An asparagine in a short loop between two helices is the landmark of our site on large ribosomal subunit protein uL29, from Pseudomonadota. Our binder is an antibody Fv. The structures and binding effects we follow are all model predictions, so experiments might tell a different story.

Here is the target: MKTTDYVKALRGKNAQELNAELEALRKEQFNLRMQKAIGQQNKGSLTRDARKKIARTKTVQRQQQVKAS

Here is the starting antibody: VH: QVQLVQSGAEVKKPGASVKVSCKASGYTFTDYDMHWVRQAPGQGLEWMGRILRTGGVTKYAPRLQDRVTMTRDTSTSTVYMELSSLRSEDTAVYYCARVNFKSGGSMDVWGQGTTVTVSS VL: DVVMTQSPLSLPVTLGQPASISCKSSQSLLYSNGNTYLNWFQQRPGQSPRRLIYKASNRASGVPDRFSGSGSGTDFTLKISRVEAEDVGVYYCMQNLQLPNTFGQGTRLEIK

Here is the predicted structure of the unmutated complex.
Amino acid sequence: MKTTDYVKALRGKNAQELNAELEALRKEQFNLRMQKAIGQQNKGSLTRDARKKIARTKTVQRQQQVKAS
Amino acid sequence: QVQLVQSGAEVKKPGASVKVSCKASGYTFTDYDMHWVRQAPGQGLEWMGRILRTGGVTKYAPRLQDRVTMTRDTSTSTVYMELSSLRSEDTAVYYCARVNFKSGGSMDVWGQGTTVTVSS
Amino acid sequence: DVVMTQSPLSLPVTLGQPASISCKSSQSLLYSNGNTYLNWFQQRPGQSPRRLIYKASNRASGVPDRFSGSGSGTDFTLKISRVEAEDVGVYYCMQNLQLPNTFGQGTRLEIK
């Protein structure tokens, strides 16, 4: 998914959906760490992508919290 | 062409389990969540649960949480819903539906439905 | 759980006349991002549900412009400006602000 499409999808999410996205991304990171531990070290772009998505999701959460207050 | 194709009709006895498949095509499977909705004969729609696009993360309706399991297989672009300890009340058409968050999390594409009949 | 209440449950309409279906939610569906998490689906006889409206008032791709959604907060309306024979079926509102997602009971639209 393109970055602009991903961000647009995030902005369409409510609080429980943004929390669910973070849960999915944390589990993805865990799976990537497990794959690395068994010697699959050429997946660096997936790890970077997951970190960027977590950061973007947290940014959207903060933006919604500010708007709600 | 975005499409969700479900497995065929099933006839089951009370106490058995059923596993319905939903194969996706025409889009990037890992970009969208999948929801399941059922409809008893002559009745309305009941949300059963959903599985997120990645991570194997699920949430189920409280009424079904003890008996439902949803999984996904990225290699075949397929989502599965398994309902155990079947009762006659579980007789319904079971639908998978893709969710699109660019349109606010609406169910934008539905499968054709799978009829599950539970009879003694 | 958010309760969704539709009225009427049965709606006989003369071909070519307008139709209006009401949906009320037990709590506001407006979220702080400006979105209202209310959807409308059509289910023709023997078919799967089909999305008509999302975010209360946005028409889905391929849906005729005679269909419109309106309302905010807890009170919502689906309107069909001129009913056609192909519009026969059951119409459902659904909220997706909270899990479990919940549907109205359905409104059966029939041509009289």

Antibody residues carry HC or LC for the heavy or light chain, and residues without that prefix are the target's. Numbering is sequential along each chain. That asparagine, N14, meets LC Y31, LC Y37, LC N96 and LC L97. We compare each variant with the parent sequence, the best design so far.

## Variant 1: HC V57Q

HC V57, in CDR-H2, rests against E23, A24 and K27. Swapping it for glutamine is predicted to be severely damaging. No reliable binding pose emerges, though a longer, polar side chain plausibly fits poorly against A24's methyl group.

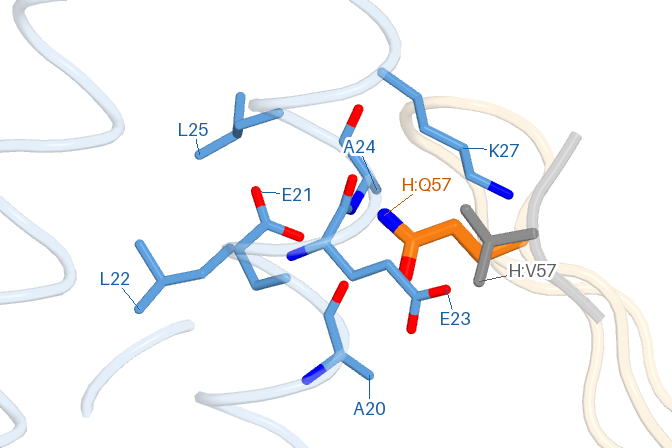
HC V57Q is overlaid on the parent pose near E23, A24 and K27, with the old side chain gray, the new orange and target residues blue. Only one of the repeated predictions is pictured each time, with dashes for its possible hydrogen bonds; the text follows the consensus of the predictions, so the two can differ.

## Variant 2: HC V57A/K102L, LC Y31D/N96S

Alongside that valine, we change HC K102, salt-bridged to D5; LC Y31, which contacts N14, A15 and Q64; and LC N96, whose backbone hydrogen-bonds to N14. We expect a far weaker binder. Its placement is uncertain, but losing both a ring and a charge pair may contribute.

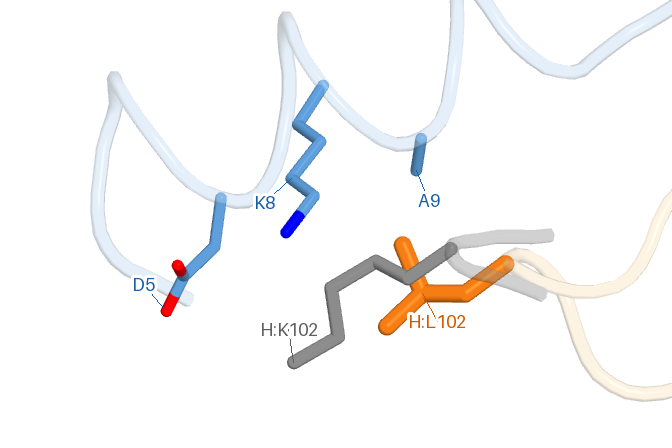
HC K102L appears with D5, K8 and A9.

## Variant 3: HC R53N, LC S32E/Y37Q/L99D

HC R53 forms a salt bridge with E21, LC S32 touches A68, LC Y37 hydrogen-bonds to G12's backbone, and LC L99 meets Q16. These swaps are predicted to weaken binding. LC E32 reaches Q64 and LC D99 gains a backbone bond to Q16, but HC N53 only grazes E21 and LC Q37 loses steady contact. The losses probably outweigh the gains.

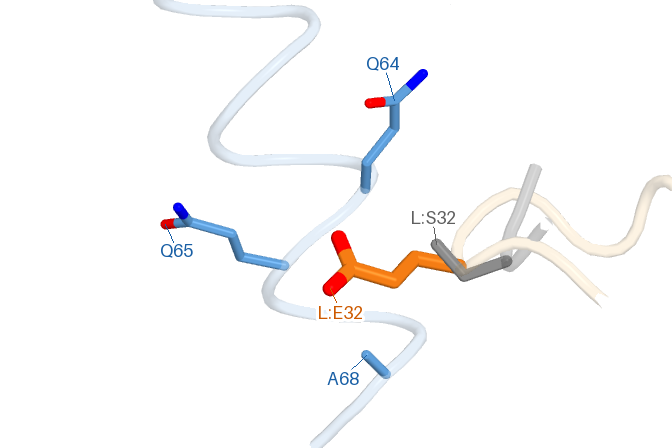
LC S32E appears with Q64, Q65 and A68.

## Variant 4: HC G55T, LC Y31A/S32D/L99N

HC G55 just brushes A24 and K27, while the LC residues cover N14, A15, Q16, Q64 and A68. Predicted binding weakens sharply, leaving no dependable pose. Removing the ring over N14 is one suspect, although we cannot separate the swaps.

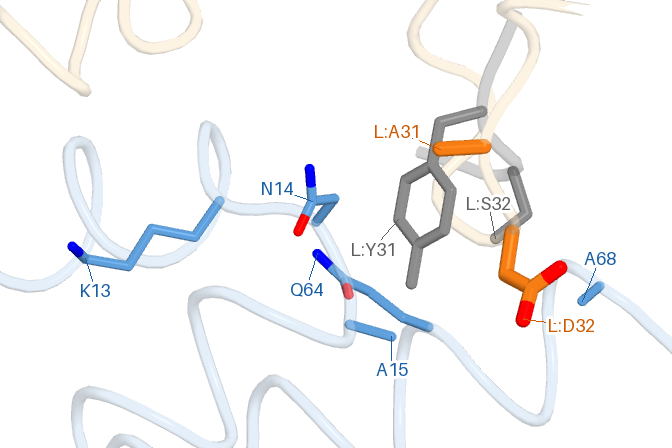
LC Y31A/S32D is shown near N14, A15, Q64 and A68.

## Variant 5: HC T54Y/V57A, LC Y31D/N96S

Both HC residues lie against A24, and both LC residues contact N14. This combination is predicted to be highly damaging. Without a trustworthy pose, we can only suggest that it disturbs both patches.

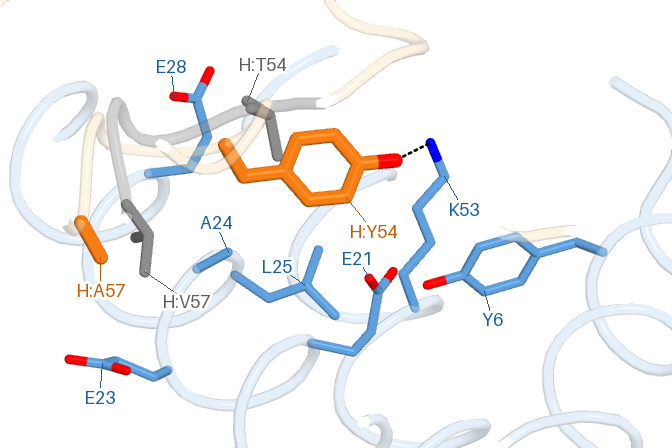
HC T54Y/V57A is shown near E21, E23, A24 and E28.

## Variant 6: HC K102Y, LC Y31W/G34N/N96M

HC K102 pairs with D5, LC Y31 and LC N96 contact N14, and LC G34 has no stable partner. The set is predicted to be advantageous and becomes the parent sequence.

HC Y102 now lies against M1, Y6 and A9, while neighboring HC F101 gains Y6 and a backbone bond to K13. LC W31 still covers N14, LC M96 adds a backbone bond to Q16, and LC N34 remains without a partner. Aromatic packing may more than repay the lost salt bridge, but no single swap can take the credit.

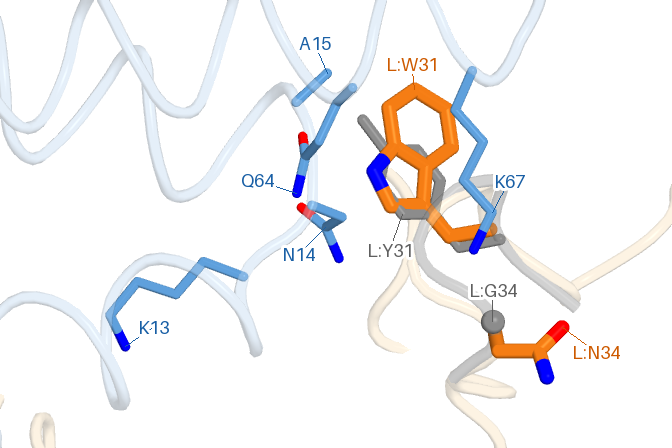
LC Y31W/G34N appears with N14, A15, Q64 and K67.

## Variant 7: HC T54R

HC T54 now scarcely reaches A24. With arginine here, we expect a much weaker binder. No convincing pose shows why; crowding or extra positive charge beside HC R53 could be responsible.

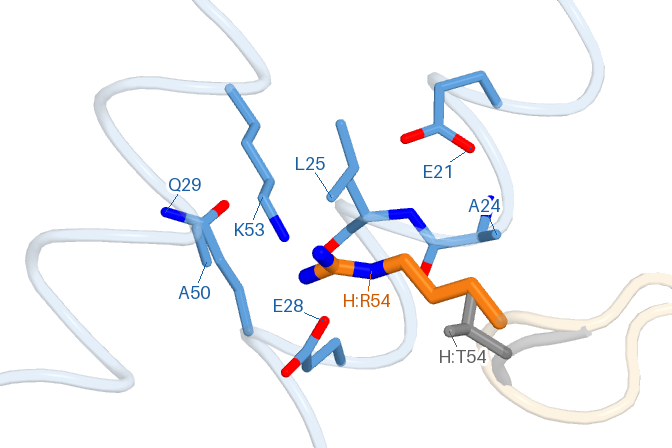
HC T54R is overlaid on the parent pose near E21, A24 and K53.

## Variant 8: HC L52I/G55Y, LC S32G/N35D

HC L52 touches A20, and HC G55's backbone bonds to K27. LC S32 and LC N35 hydrogen-bond to the backbones of Q64 and G12, respectively. These swaps are predicted to weaken binding greatly. HC I52 adds A24 and HC Y55 meets E28, but both LC positions disengage, and LC N33 loses its bonds to R11 and K13. Loosening this network likely costs more than the new packing returns.

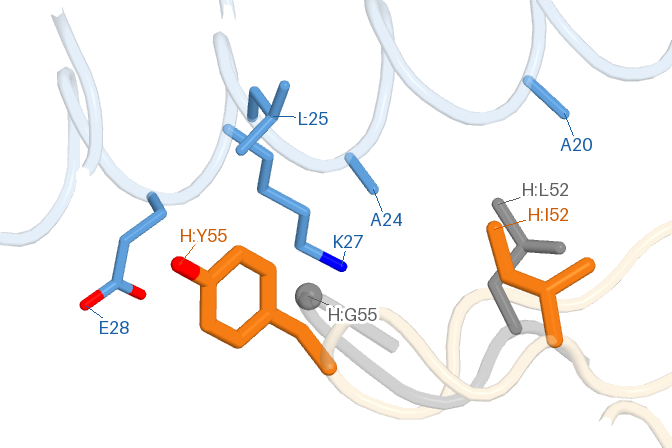
HC L52I/G55Y appears with A20, A24, K27 and E28.

## Variant 9: LC W31Y

LC W31 covers N14 and A15 and hydrogen-bonds to Q64. Restoring tyrosine is predicted to be tolerated, with little change, so the parent sequence keeps tryptophan. Tyrosine retains those contacts and bonds to A15's backbone, while LC S32 loses its bond to Q64. Either ring seems to serve, suggesting that variant 6 owes its gain to the other swaps.

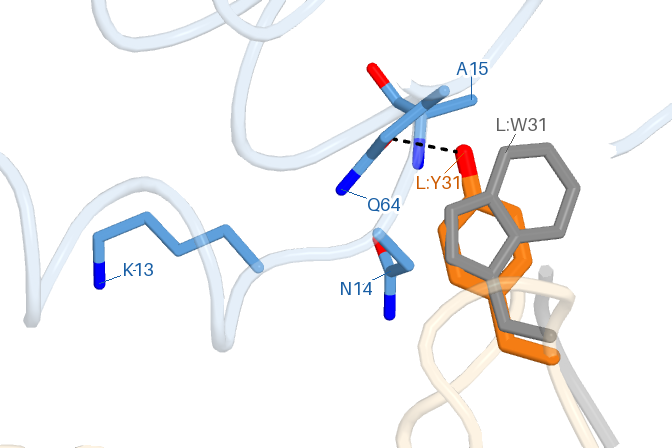
LC W31Y is shown near N14, A15 and Q64.

## Variant 10: HC G55D

HC G55 holds K27 through its backbone. Aspartate is predicted to be very damaging, and the pose becomes uncertain. Every variant replacing this glycine fares badly, so perhaps the turn needs its small size or backbone freedom.

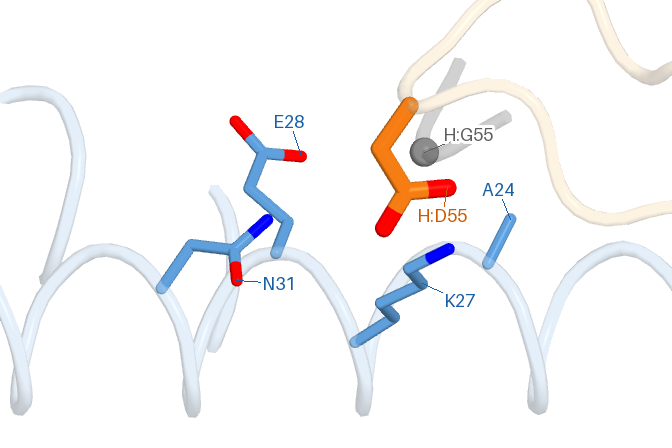
HC G55D is overlaid on the parent pose near K27 and E28.

## Variant 11: HC R53P/V57L/F101L, LC S32N

HC R53 pairs with E21, HC V57 sits by A24, and HC F101 nestles among Y6, A9, K13 and E21. LC S32 contacts Q64 and A68. The expected result is a far weaker binder. With no credible pose, we can only suspect that several anchors fail together.

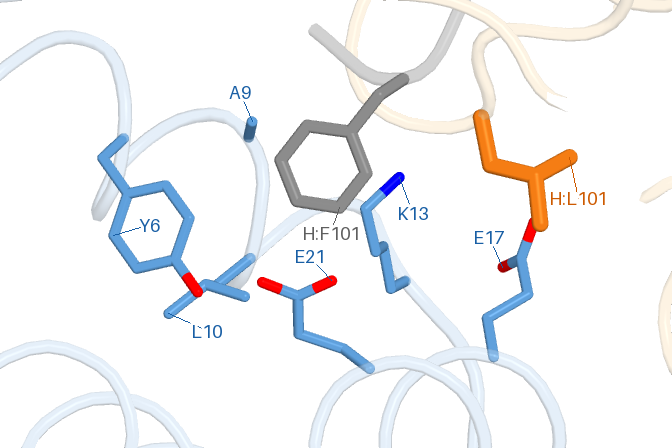
HC F101L is overlaid on the parent pose near Y6, A9, K13 and E21.

## Variant 12: HC V57A/Y102L, LC N35F/M96S

HC V57 spans E23, A24 and K27, and HC Y102 spans M1, Y6 and A9. LC N35 bonds to G12, and LC M96 to N14 and Q16. Binding is predicted to weaken drastically. HC A57 keeps only E23, HC L102 loses Y6, and LC F35 trades its hydrogen bond for packing, while LC S96 retains the backbone bonds. Thinner HC packing is a plausible cause.

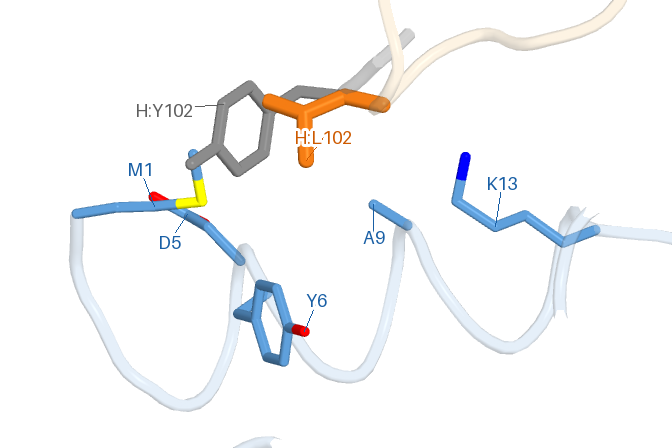
HC Y102L appears with M1, Y6 and A9.

## Variant 13: HC Y102W

Now we enlarge the ring that meets M1, Y6 and A9. The swap is predicted to be strongly damaging. Tryptophan keeps Y6 and A9 but loses M1, and HC F101 comes off A9. The bigger ring may displace its neighbor.

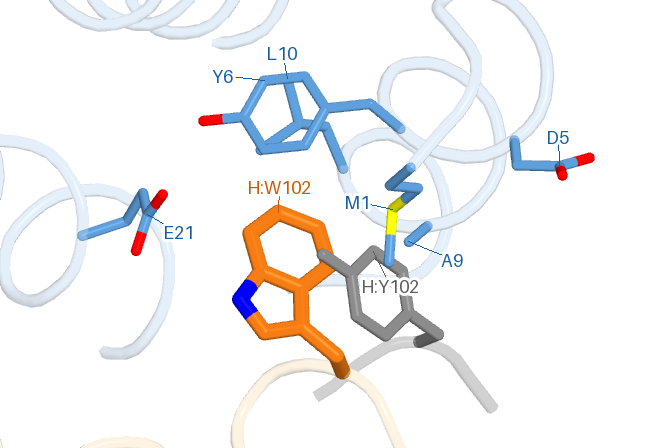
HC Y102W is shown near M1, Y6 and A9.

## Variant 14: HC G56Y

HC G56 makes only glancing contact with K27. Tyrosine here is predicted to strengthen binding, and it joins the parent sequence. It lies along K27, E28 and N31, and its backbone takes over the K27 bond from HC G55. The ring probably helps by covering more of the helix.

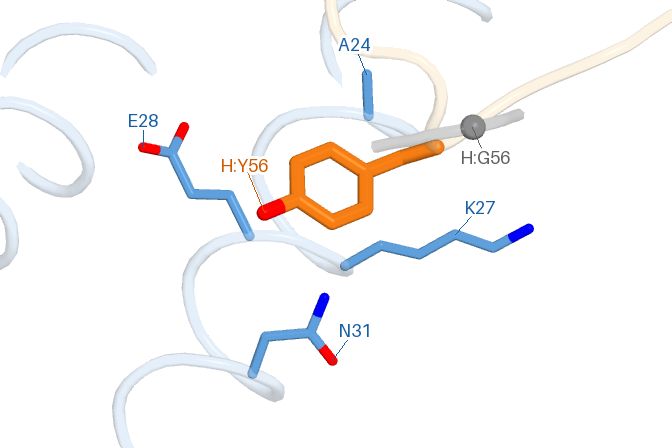
HC G56Y appears with K27, E28 and N31.

## Variant 15: HC R53P

Here we change only the arginine paired with E21. We expect a dramatically weaker binder, and no pose is well defined. Proline removes the charge and constrains the backbone; since the asparagine variant also suffers, the salt bridge likely matters.

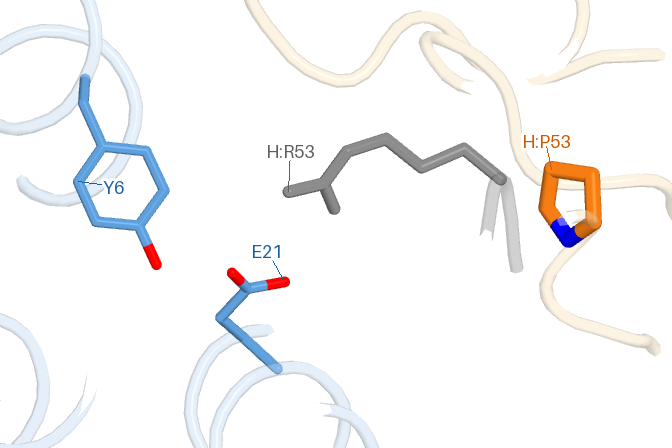
HC R53P is overlaid on the parent pose near Y6 and E21.

## Variant 16: HC Y102T

In the current parent sequence, HC Y102 leans on M1 and D5. Threonine is predicted to weaken binding, so tyrosine stays. The shorter side chain touches only A9, apparently lacking the reach for the target's N-terminus.

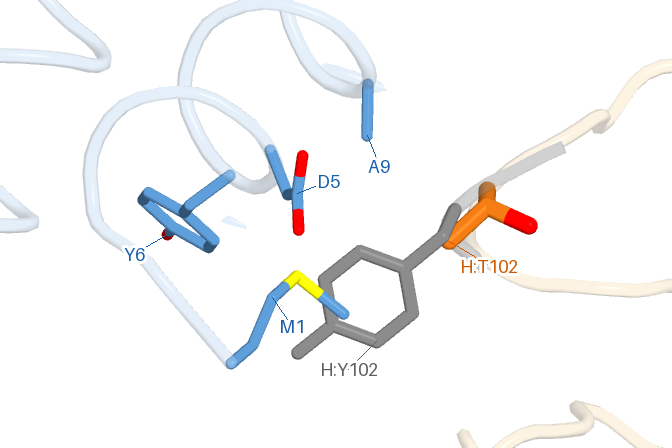
HC Y102T is shown near M1, D5 and A9.

## What the predictions favor

Our best design is variant 14, carrying HC G56Y/K102Y and LC Y31W/G34N/N96M. It is expected to be a much stronger binder than the start, with a confidently modelled interface.

Here is its sequence: VH: QVQLVQSGAEVKKPGASVKVSCKASGYTFTDYDMHWVRQAPGQGLEWMGRILRTGYVTKYAPRLQDRVTMTRDTSTSTVYMELSSLRSEDTAVYYCARVNFYSGGSMDVWGQGTTVTVSS VL: DVVMTQSPLSLPVTLGQPASISCKSSQSLLWSNNNTYLNWFQQRPGQSPRRLIYKASNRASGVPDRFSGSGSGTDFTLKISRVEAEDVGVYYCMQMLQLPNTFGQGTRLEIK

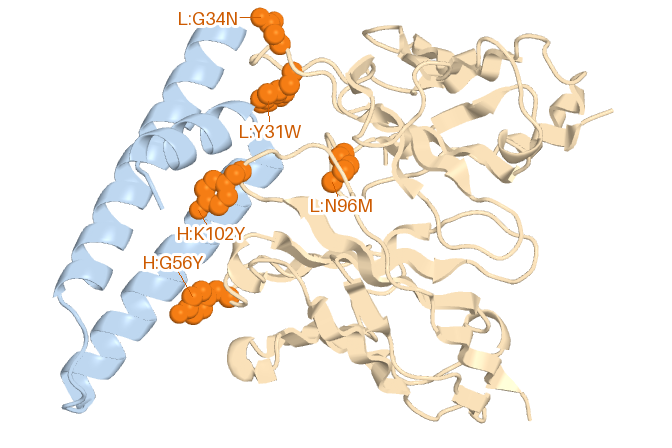
The final complex shows the target in pale blue and the antibody in pale orange, with changed side chains as orange spheres.

Around N14, the predictions favor tyrosine or tryptophan at LC 31, with LC N33, LC N35 and LC Y37 hydrogen-bonding to the target's backbone and LC S32 holding Q64. LC 96 bonds through its own backbone, so its side-chain preference remains unsettled.

At the target's N-terminal helix, they favor phenylalanine at HC 101 and tyrosine at HC 102, where both tryptophan and threonine fall short. Along the next helix, they favor arginine at HC 53 facing E21, tyrosine at HC 56 and a compact, hydrophobic valine at HC 57.

They argue against bulk at HC 54, replacing HC G55, a long polar side chain at HC 57, and stripping away the LC groups that grip the loop around N14.